The target was the ECF RNA polymerase sigma factor SigW from Planctomycetaceae.

Target sequence, possibly a single domain: MAERETQPDPDDLEAVYAAYARELWALFYSRCSDRELAADAVQEAFWRFHSKRPSDLKDSRAWLIRVGTNWLRDRGRRKRRAAKSVESLSHVPDGRDGPDEGPLSAELRDEVREAIKRLKLEDREVLVLKYALDWSSARIASTLGVAVTAVDMRLSRARRRLAELLESNNPNRSTDRTSE

Starting nanobody (VHH), numbered sequentially along the chain: QVQLVESGGGVVQTGDSLMLSCTVSGHILSTIGVGWFRQTPRKQREFVAAITRRTGVTIYGNSVKGRFTVSRDNAKNMVYLRMNSLKPEDTAVYFCAVQLNRFRLLGSPSGIDYWGQGTQVTVSS

The two are predicted to dock like this:
């Protein structure tokens, strides 16, 4: 990975956005499972980068991740408190996200997207990072601050649970096991 | 079907304050990104300030940071730009702008779906 060697000029906000926005969205979405909240976190991180970044910042990507993650943590608490009143509003049809809204929108069917939302947070994170960004387990481990073996275990579990959820109309096939 | 009407422009003196308004119709204000750009003759539109959808984060161009304040009133479908400590170089036509696609950068002209007609601000020395 040569991202640091080809890092965009920090003073060119659009170039920084083009370089990092997609992966930031996927990372934030993996943590909150809310497409709009993830998009807001991306915008927040980039505009804080524009207005508040340290003058001698050396790693723009890491800074953007930290700022957006902190913002999400704070807003996630607020979103959960409001969820009773907002859940009916927050399931706006996917047709309103516009074209190519993020790494998972154009490539997933509604059934798969809903199943992914039902995964545990740890499992969803590794699945989204692996599937949407084609990241190695090592890169996922480094980003999440966990061991590579933990990533592999979570990914295995995520795939197994996703398969179970996609068979929801015929769970475990218990009746099918008795048939020929 | 979004319509934008700017108002509040005029002629003022260096050091004065002025408030621009933008009435946004055809959409719920909290669900769209709204910004202000400005343009002088022979130059491309310059980003001034913006408010992100939902979160309401305010963003400022470097030349106006600390002097201008953008805000919105969702109940009235109004967006405001308060301009303090005005300078002759702030003289321009100011445009209200709306972004519908939240995955585009709000401060970039390429990320804007609708533009207002503009209001002139002239700052005399």

All structures and binding effects were computed rather than measured, with each mutant judged by how a model scored its interface.

## Mutant 1: V57F+S108L

The first mutant changed V57 in the nanobody's CDR2 and S108 in its CDR3. Neither had contacts to describe, because the starting design could not be placed reliably on the target. Computed binding went up sharply, and this mutant became the parent.

F57 lay against target D40, E44 and W71, while L108 met target L13 and E14. Larger hydrophobic side chains probably gave the loops a foothold on the target's helices, although the two contributions could not be separated.

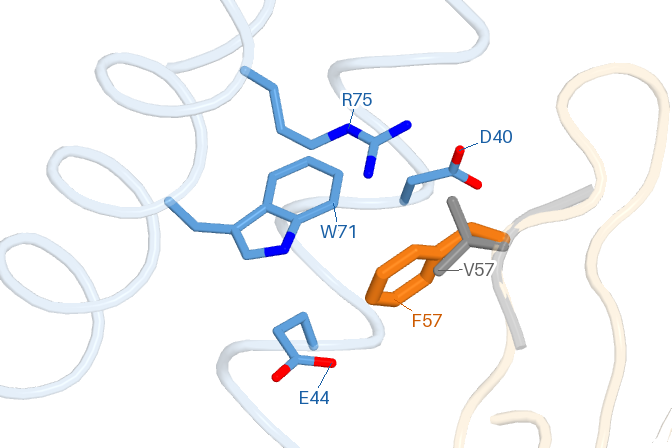
V57F near target D40, E44, W71 and R75 (blue), with the old side chain in gray, the new one in orange and the old binder overlaid on the new pose. Here and below, any dashes link polar atoms that lie close in one sampled model; the description keeps to bonds found in a majority of the models.

## Mutant 2: R104F+L108K

In the parent's CDR3, R104 made backbone hydrogen bonds with target Y17 and Q43, and L108 touched target L13 and E14. The double mutant was far inferior by the score and was discarded.

No reliable binding mode remained. Lysine may have been a poor partner for the nonpolar target L13, even with acidic E14 nearby, but the phenylalanine could equally have disturbed the loop.

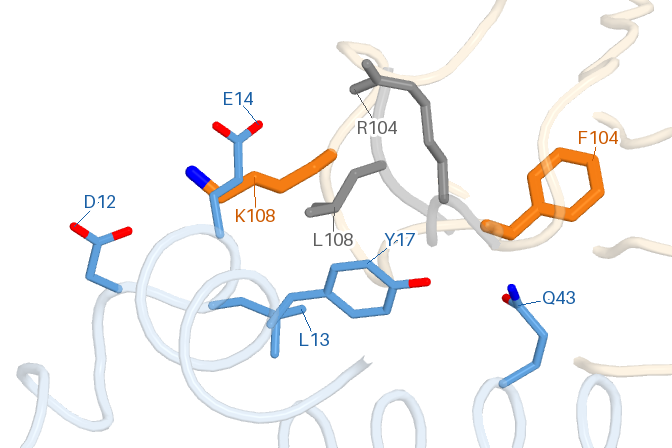
R104F+L108K overlaid on the parent's pose, beside target L13, E14, Y17 and Q43.

## Mutant 3: R53K+L105I

These conservative substitutions replaced R53 in CDR2, which formed a salt bridge with target E36, and L105 in CDR3, which nestled among target L13, Y17, Q43 and F46. Computed binding fell steeply, so the parent was kept.

The model no longer settled on a convincing complex. Lysine has less reach and fewer hydrogen bond donors than arginine, and isoleucine branches closer to the backbone than leucine. Either difference could have mattered.

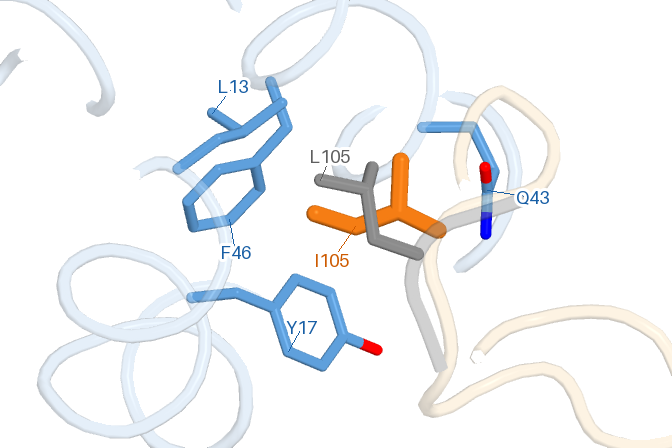
L105I with target L13, Y17, Q43 and F46.

## Mutant 4: I112Y

I112, near the end of CDR3, had no persistent contact with the target. With tyrosine there, the nanobody was predicted to bind more tightly, and I112Y was carried forward.

Y112 found no lasting partner either. Elsewhere, binder I59 and L106 gained packing against target Q43, while R102 stopped packing against target R35 and A39, and R104 lost its bond to target Y17. The tyrosine may have influenced how CDR3 sat, but no direct contact explained the gain.

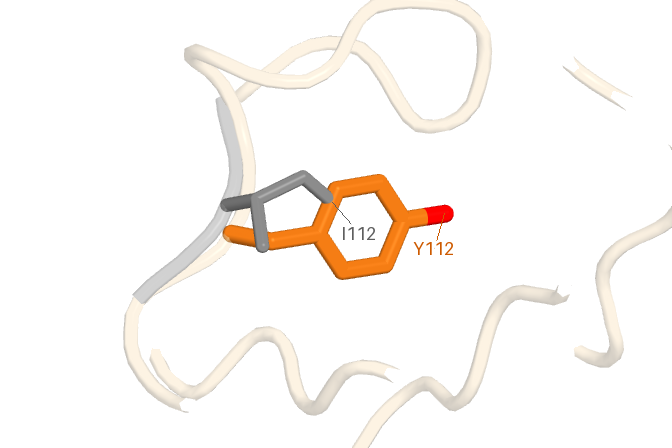
I112Y, with no target residue near enough to be drawn.

## Mutant 5: R104T+L108A

Two CDR3 side chains were shortened: R104, which had a backbone hydrogen bond with target Q43, and L108, which rested on target L13 and E14. This mutant was inferior by the score and was not retained.

T104 preserved the bond, but A108 reached only target E14. Binder L105 also lost target F46, although N62 picked up target S51. Reduced hydrophobic contact was a plausible cause, without excluding a cost from removing the arginine.

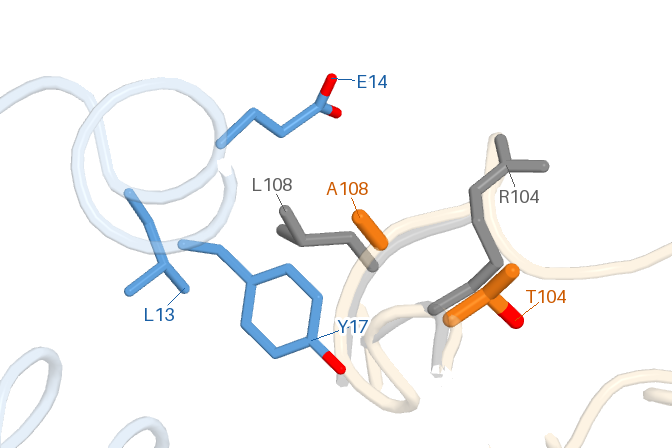
R104T+L108A beside target L13, E14 and Y17.

## Mutant 6: I59R

I59 in CDR2 leaned against target Q43 and W47. Replacing it with arginine gave a nanobody predicted to bind much more weakly, and the parent stayed.

R59 formed a salt bridge with target E44, and binder R102 regained target A39. However, the hydrogen bonds from binder T52 to target D40 and from binder Y60 to target W47 disappeared, as did F57's contact with target E44. The new charge pair apparently could not compensate for disrupting its neighbors.

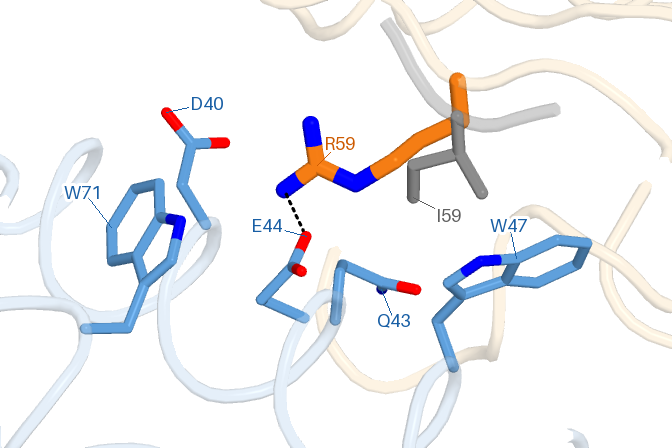
I59R among target D40, Q43, E44, W47 and W71.

## Mutant 7: T52D

T52 in CDR2 both touched target D40 and hydrogen bonded to it. With aspartate in its place, computed binding went down, and the substitution was dropped.

D52 put a negative charge next to that of target D40. The nanobody shifted, losing packing between its R54 and target E36, and F57 replaced I59 against target Q43. Exchanging a hydrogen bond for charge repulsion was the likely cost.

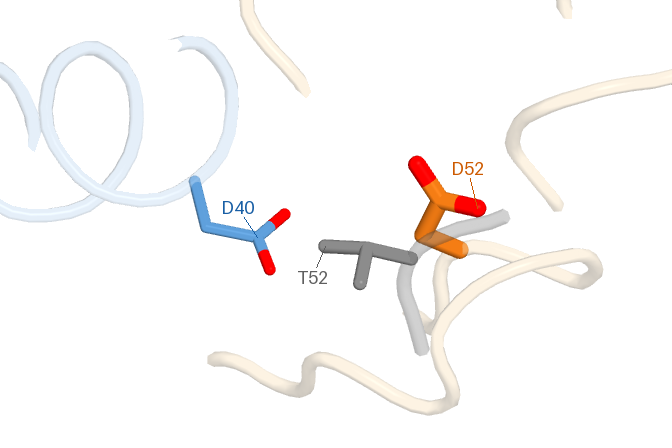
T52D next to target D40.

## Mutant 8: R54K

R54 in CDR2 lay along target E36 and formed a salt bridge with it. Lysine left computed binding essentially unchanged, so the parent kept its arginine.

K54 reproduced both interactions, suggesting that either long, positively charged side chain could serve this acidic spot.

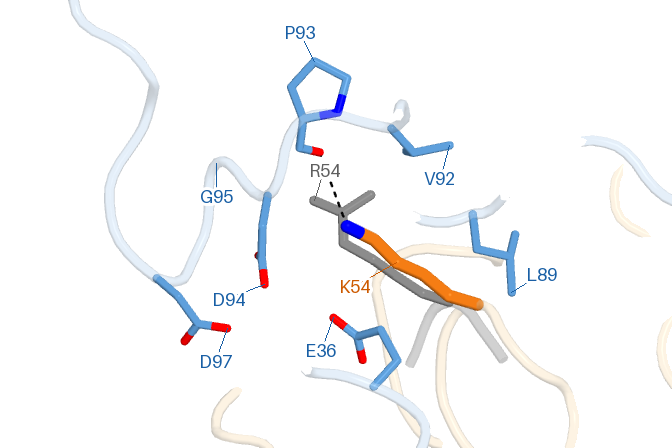
R54K with target E36, V92 and neighboring residues.

## Mutant 9: F103S+L106I

In CDR3, F103 contacted target W25, E101, G102 and P103 and made a backbone hydrogen bond with target Y17. Binder L106 engaged target Q43 through packing and another backbone bond. By the score, the mutant was level with the parent, and it was not adopted.

S103 gave up the ring's contacts but kept its hydrogen bond, and I106 behaved like the leucine. Binder R102 lost its backbone bond with target Q43. The aromatic packing, extensive as it looked, seemed to contribute little.

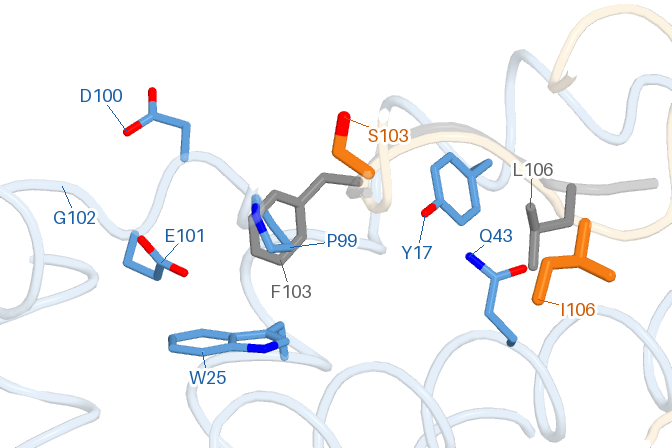
F103S+L106I near target Y17, W25, Q43 and E101.

## Mutant 10: N101Y+R104M

This CDR3 pair replaced N101, which had no regular partner on the target, and R104, with its backbone bond to target Q43. A large drop in computed binding ruled the mutant out.

Y101 reached target G98 and P99, and M104 made backbone bonds with target Y17 and Q43. Binder R102 lost its bond to target Q43, but that had been tolerated in mutant 9. The contacts therefore did not explain the drop or identify the substitution responsible.

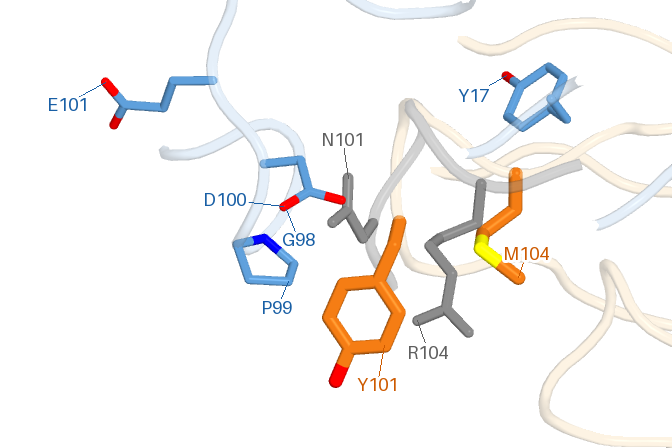
N101Y+R104M with target Y17, G98, P99, D100 and E101.

## Mutant 11: R54L+R102K

R54 in CDR2 and R102 in CDR3 each formed a salt bridge with target E36. R102 also sat near the like-charged target R35 and had a backbone bond with target Q43. The mutant was predicted to bind more weakly and was set aside.

L54 still touched target E36 but could not pair with its charge, and K102 merely grazed target E101. Losing both salt bridges at once probably accounted for the decline.

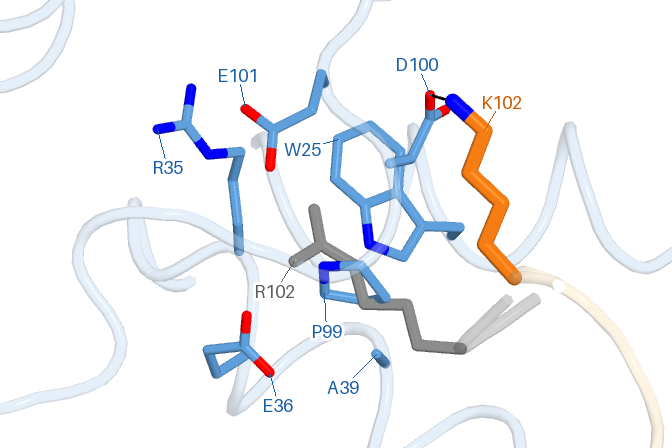
R102K near target R35, E36, A39 and E101.

## Mutant 12: F103L+L105K

In CDR3, F103 covered target W25 and E101 to P103, with a backbone bond to target Y17, while L105 sat among target L13, Y17 and F46. The score placed the mutant far below the parent, which was retained.

No dependable pose emerged. Since F103 had tolerated serine in mutant 9, suspicion fell mainly on L105K, which would have brought a charge into a hydrophobic patch.

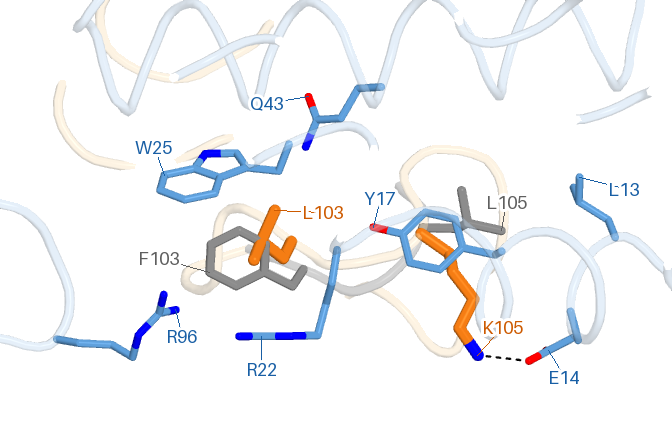
F103L+L105K with target L13, Y17, W25 and Q43.

## Mutant 13: I59N

Asparagine, similar in size but polar, replaced the CDR2 isoleucine that contacted target Q43 and W47. Computed binding went down by a wide margin, and I59 stayed.

N59 touched only target W47, and the pose moved. As with I59R, binder T52 lost its bond to target D40 and F57 lost target E44. Together, these mutants suggested that a nonpolar residue at position 59 helped hold CDR2 in place.

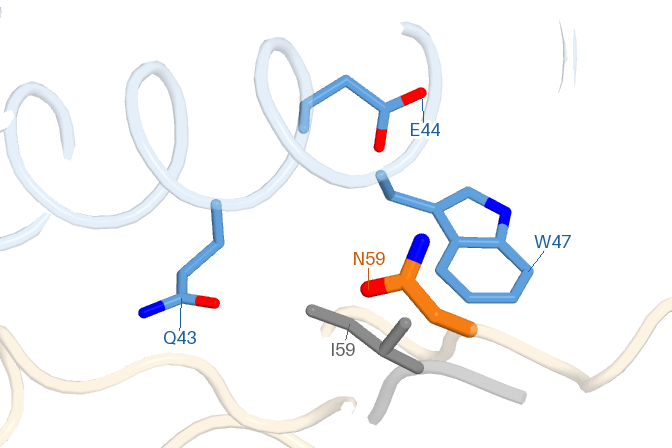
I59N beside target Q43, E44 and W47.

## Mutant 14: L105I

Here L105, the CDR3 residue lodged against target L13, Y17 and F46, was changed on its own. Predicted binding was about the same, leaving the parent in place.

I105 kept target L13 and Y17 and exchanged F46 for E14, so the patch appeared to accept either isomer. This implicated R53K in the steep loss of mutant 3, although that parent lacked I112Y and R53K was never tested alone.

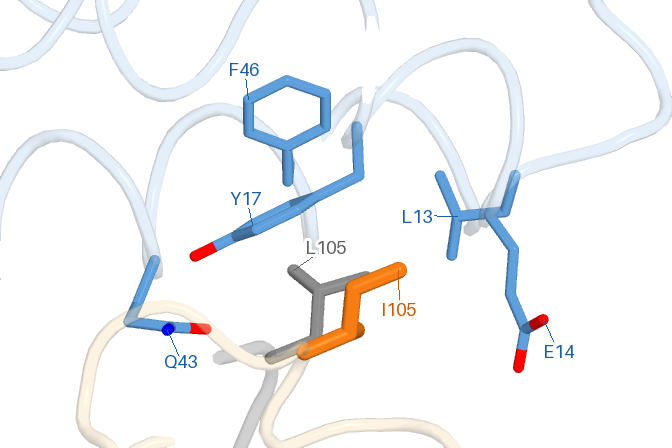
L105I among target L13, E14, Y17, Q43 and F46.

## Mutant 15: G107F

G107 in CDR3 only brushed target W47. The phenylalanine mutant proved superior by the score and became the parent.

F107 fitted against target L13, F46, W47 and H50. The pose adjusted, and binder Y60 lost its backbone bond with target W47. The ring probably covered a largely aromatic surface that glycine had left unused, outweighing that loss.

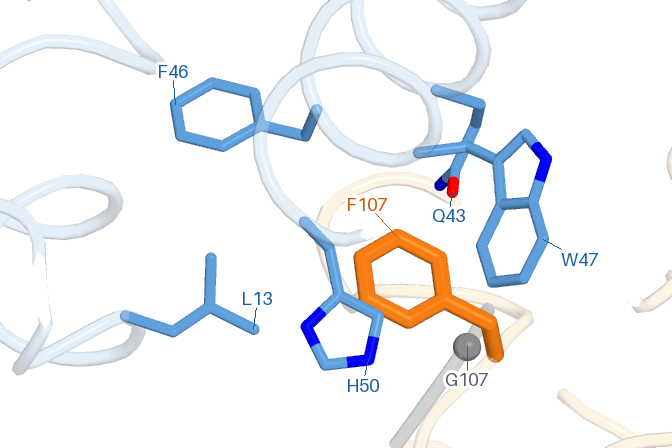
G107F with target L13, Q43, F46, W47 and H50.

## Mutant 16: R102S

In the new parent, R102 in CDR3 formed a salt bridge with target E36 and touched target A39. Serine made no appreciable difference to computed binding and was not carried forward.

S102 had only a glancing contact with target Q43. The salt bridge thus seemed dispensable, perhaps because CDR2 also supplied positive charge near target E36.

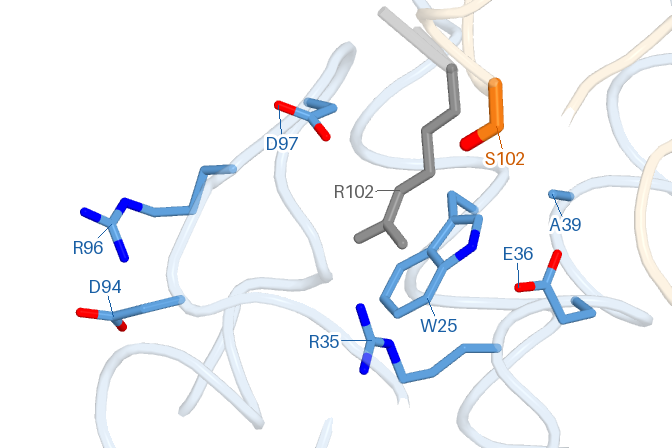
R102S near target W25, R35, E36 and A39.

## The best design and what the predictions favored

The best design carried V57F+G107F+S108L+I112Y. It was predicted to bind far more tightly than the starting nanobody, with moderate confidence in the modelled interface.

Final sequence: QVQLVESGGGVVQTGDSLMLSCTVSGHILSTIGVGWFRQTPRKQREFVAAITRRTGFTIYGNSVKGRFTVSRDNAKNMVYLRMNSLKPEDTAVYFCAVQLNRFRLLFLPSGYDYWGQGTQVTVSS

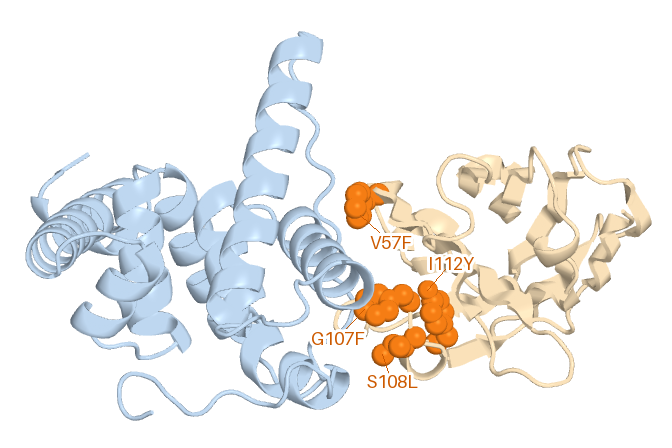
The final complex, with the target in pale blue, the binder in pale orange and side chains that differ from the start as orange spheres.

The predictions favored hydrophobic CDR3 side chains against target L13, Y17, F46 and W47: leucine or isoleucine at binder position 105, phenylalanine at 107 and probably leucine at 108. Backbone hydrogen bonds at binder positions 103, 104 and 106 tied the loop to target Y17 and Q43. The side chains at 102 and 103 appeared more negotiable, while tyrosine at 112 helped without a steady contact.

In CDR2, the favored arrangement placed F57 against target D40, E44 and W71, and nonpolar I59 against target Q43 and W47, the latter also touched by framework F47. Binder T52 and T55 offered neutral hydrogen bonding groups to target D40, and R53 supplied a positive charge for target E36, with arginine or lysine acceptable beside it at 54.

The predictions argued against an acid at binder position 52 and a polar or charged residue at 59. Less certainly, because the evidence came from paired substitutions, they also discouraged lysine at 105 or 108, replacing R53 or R104, and removing several salt bridges to target E36 together.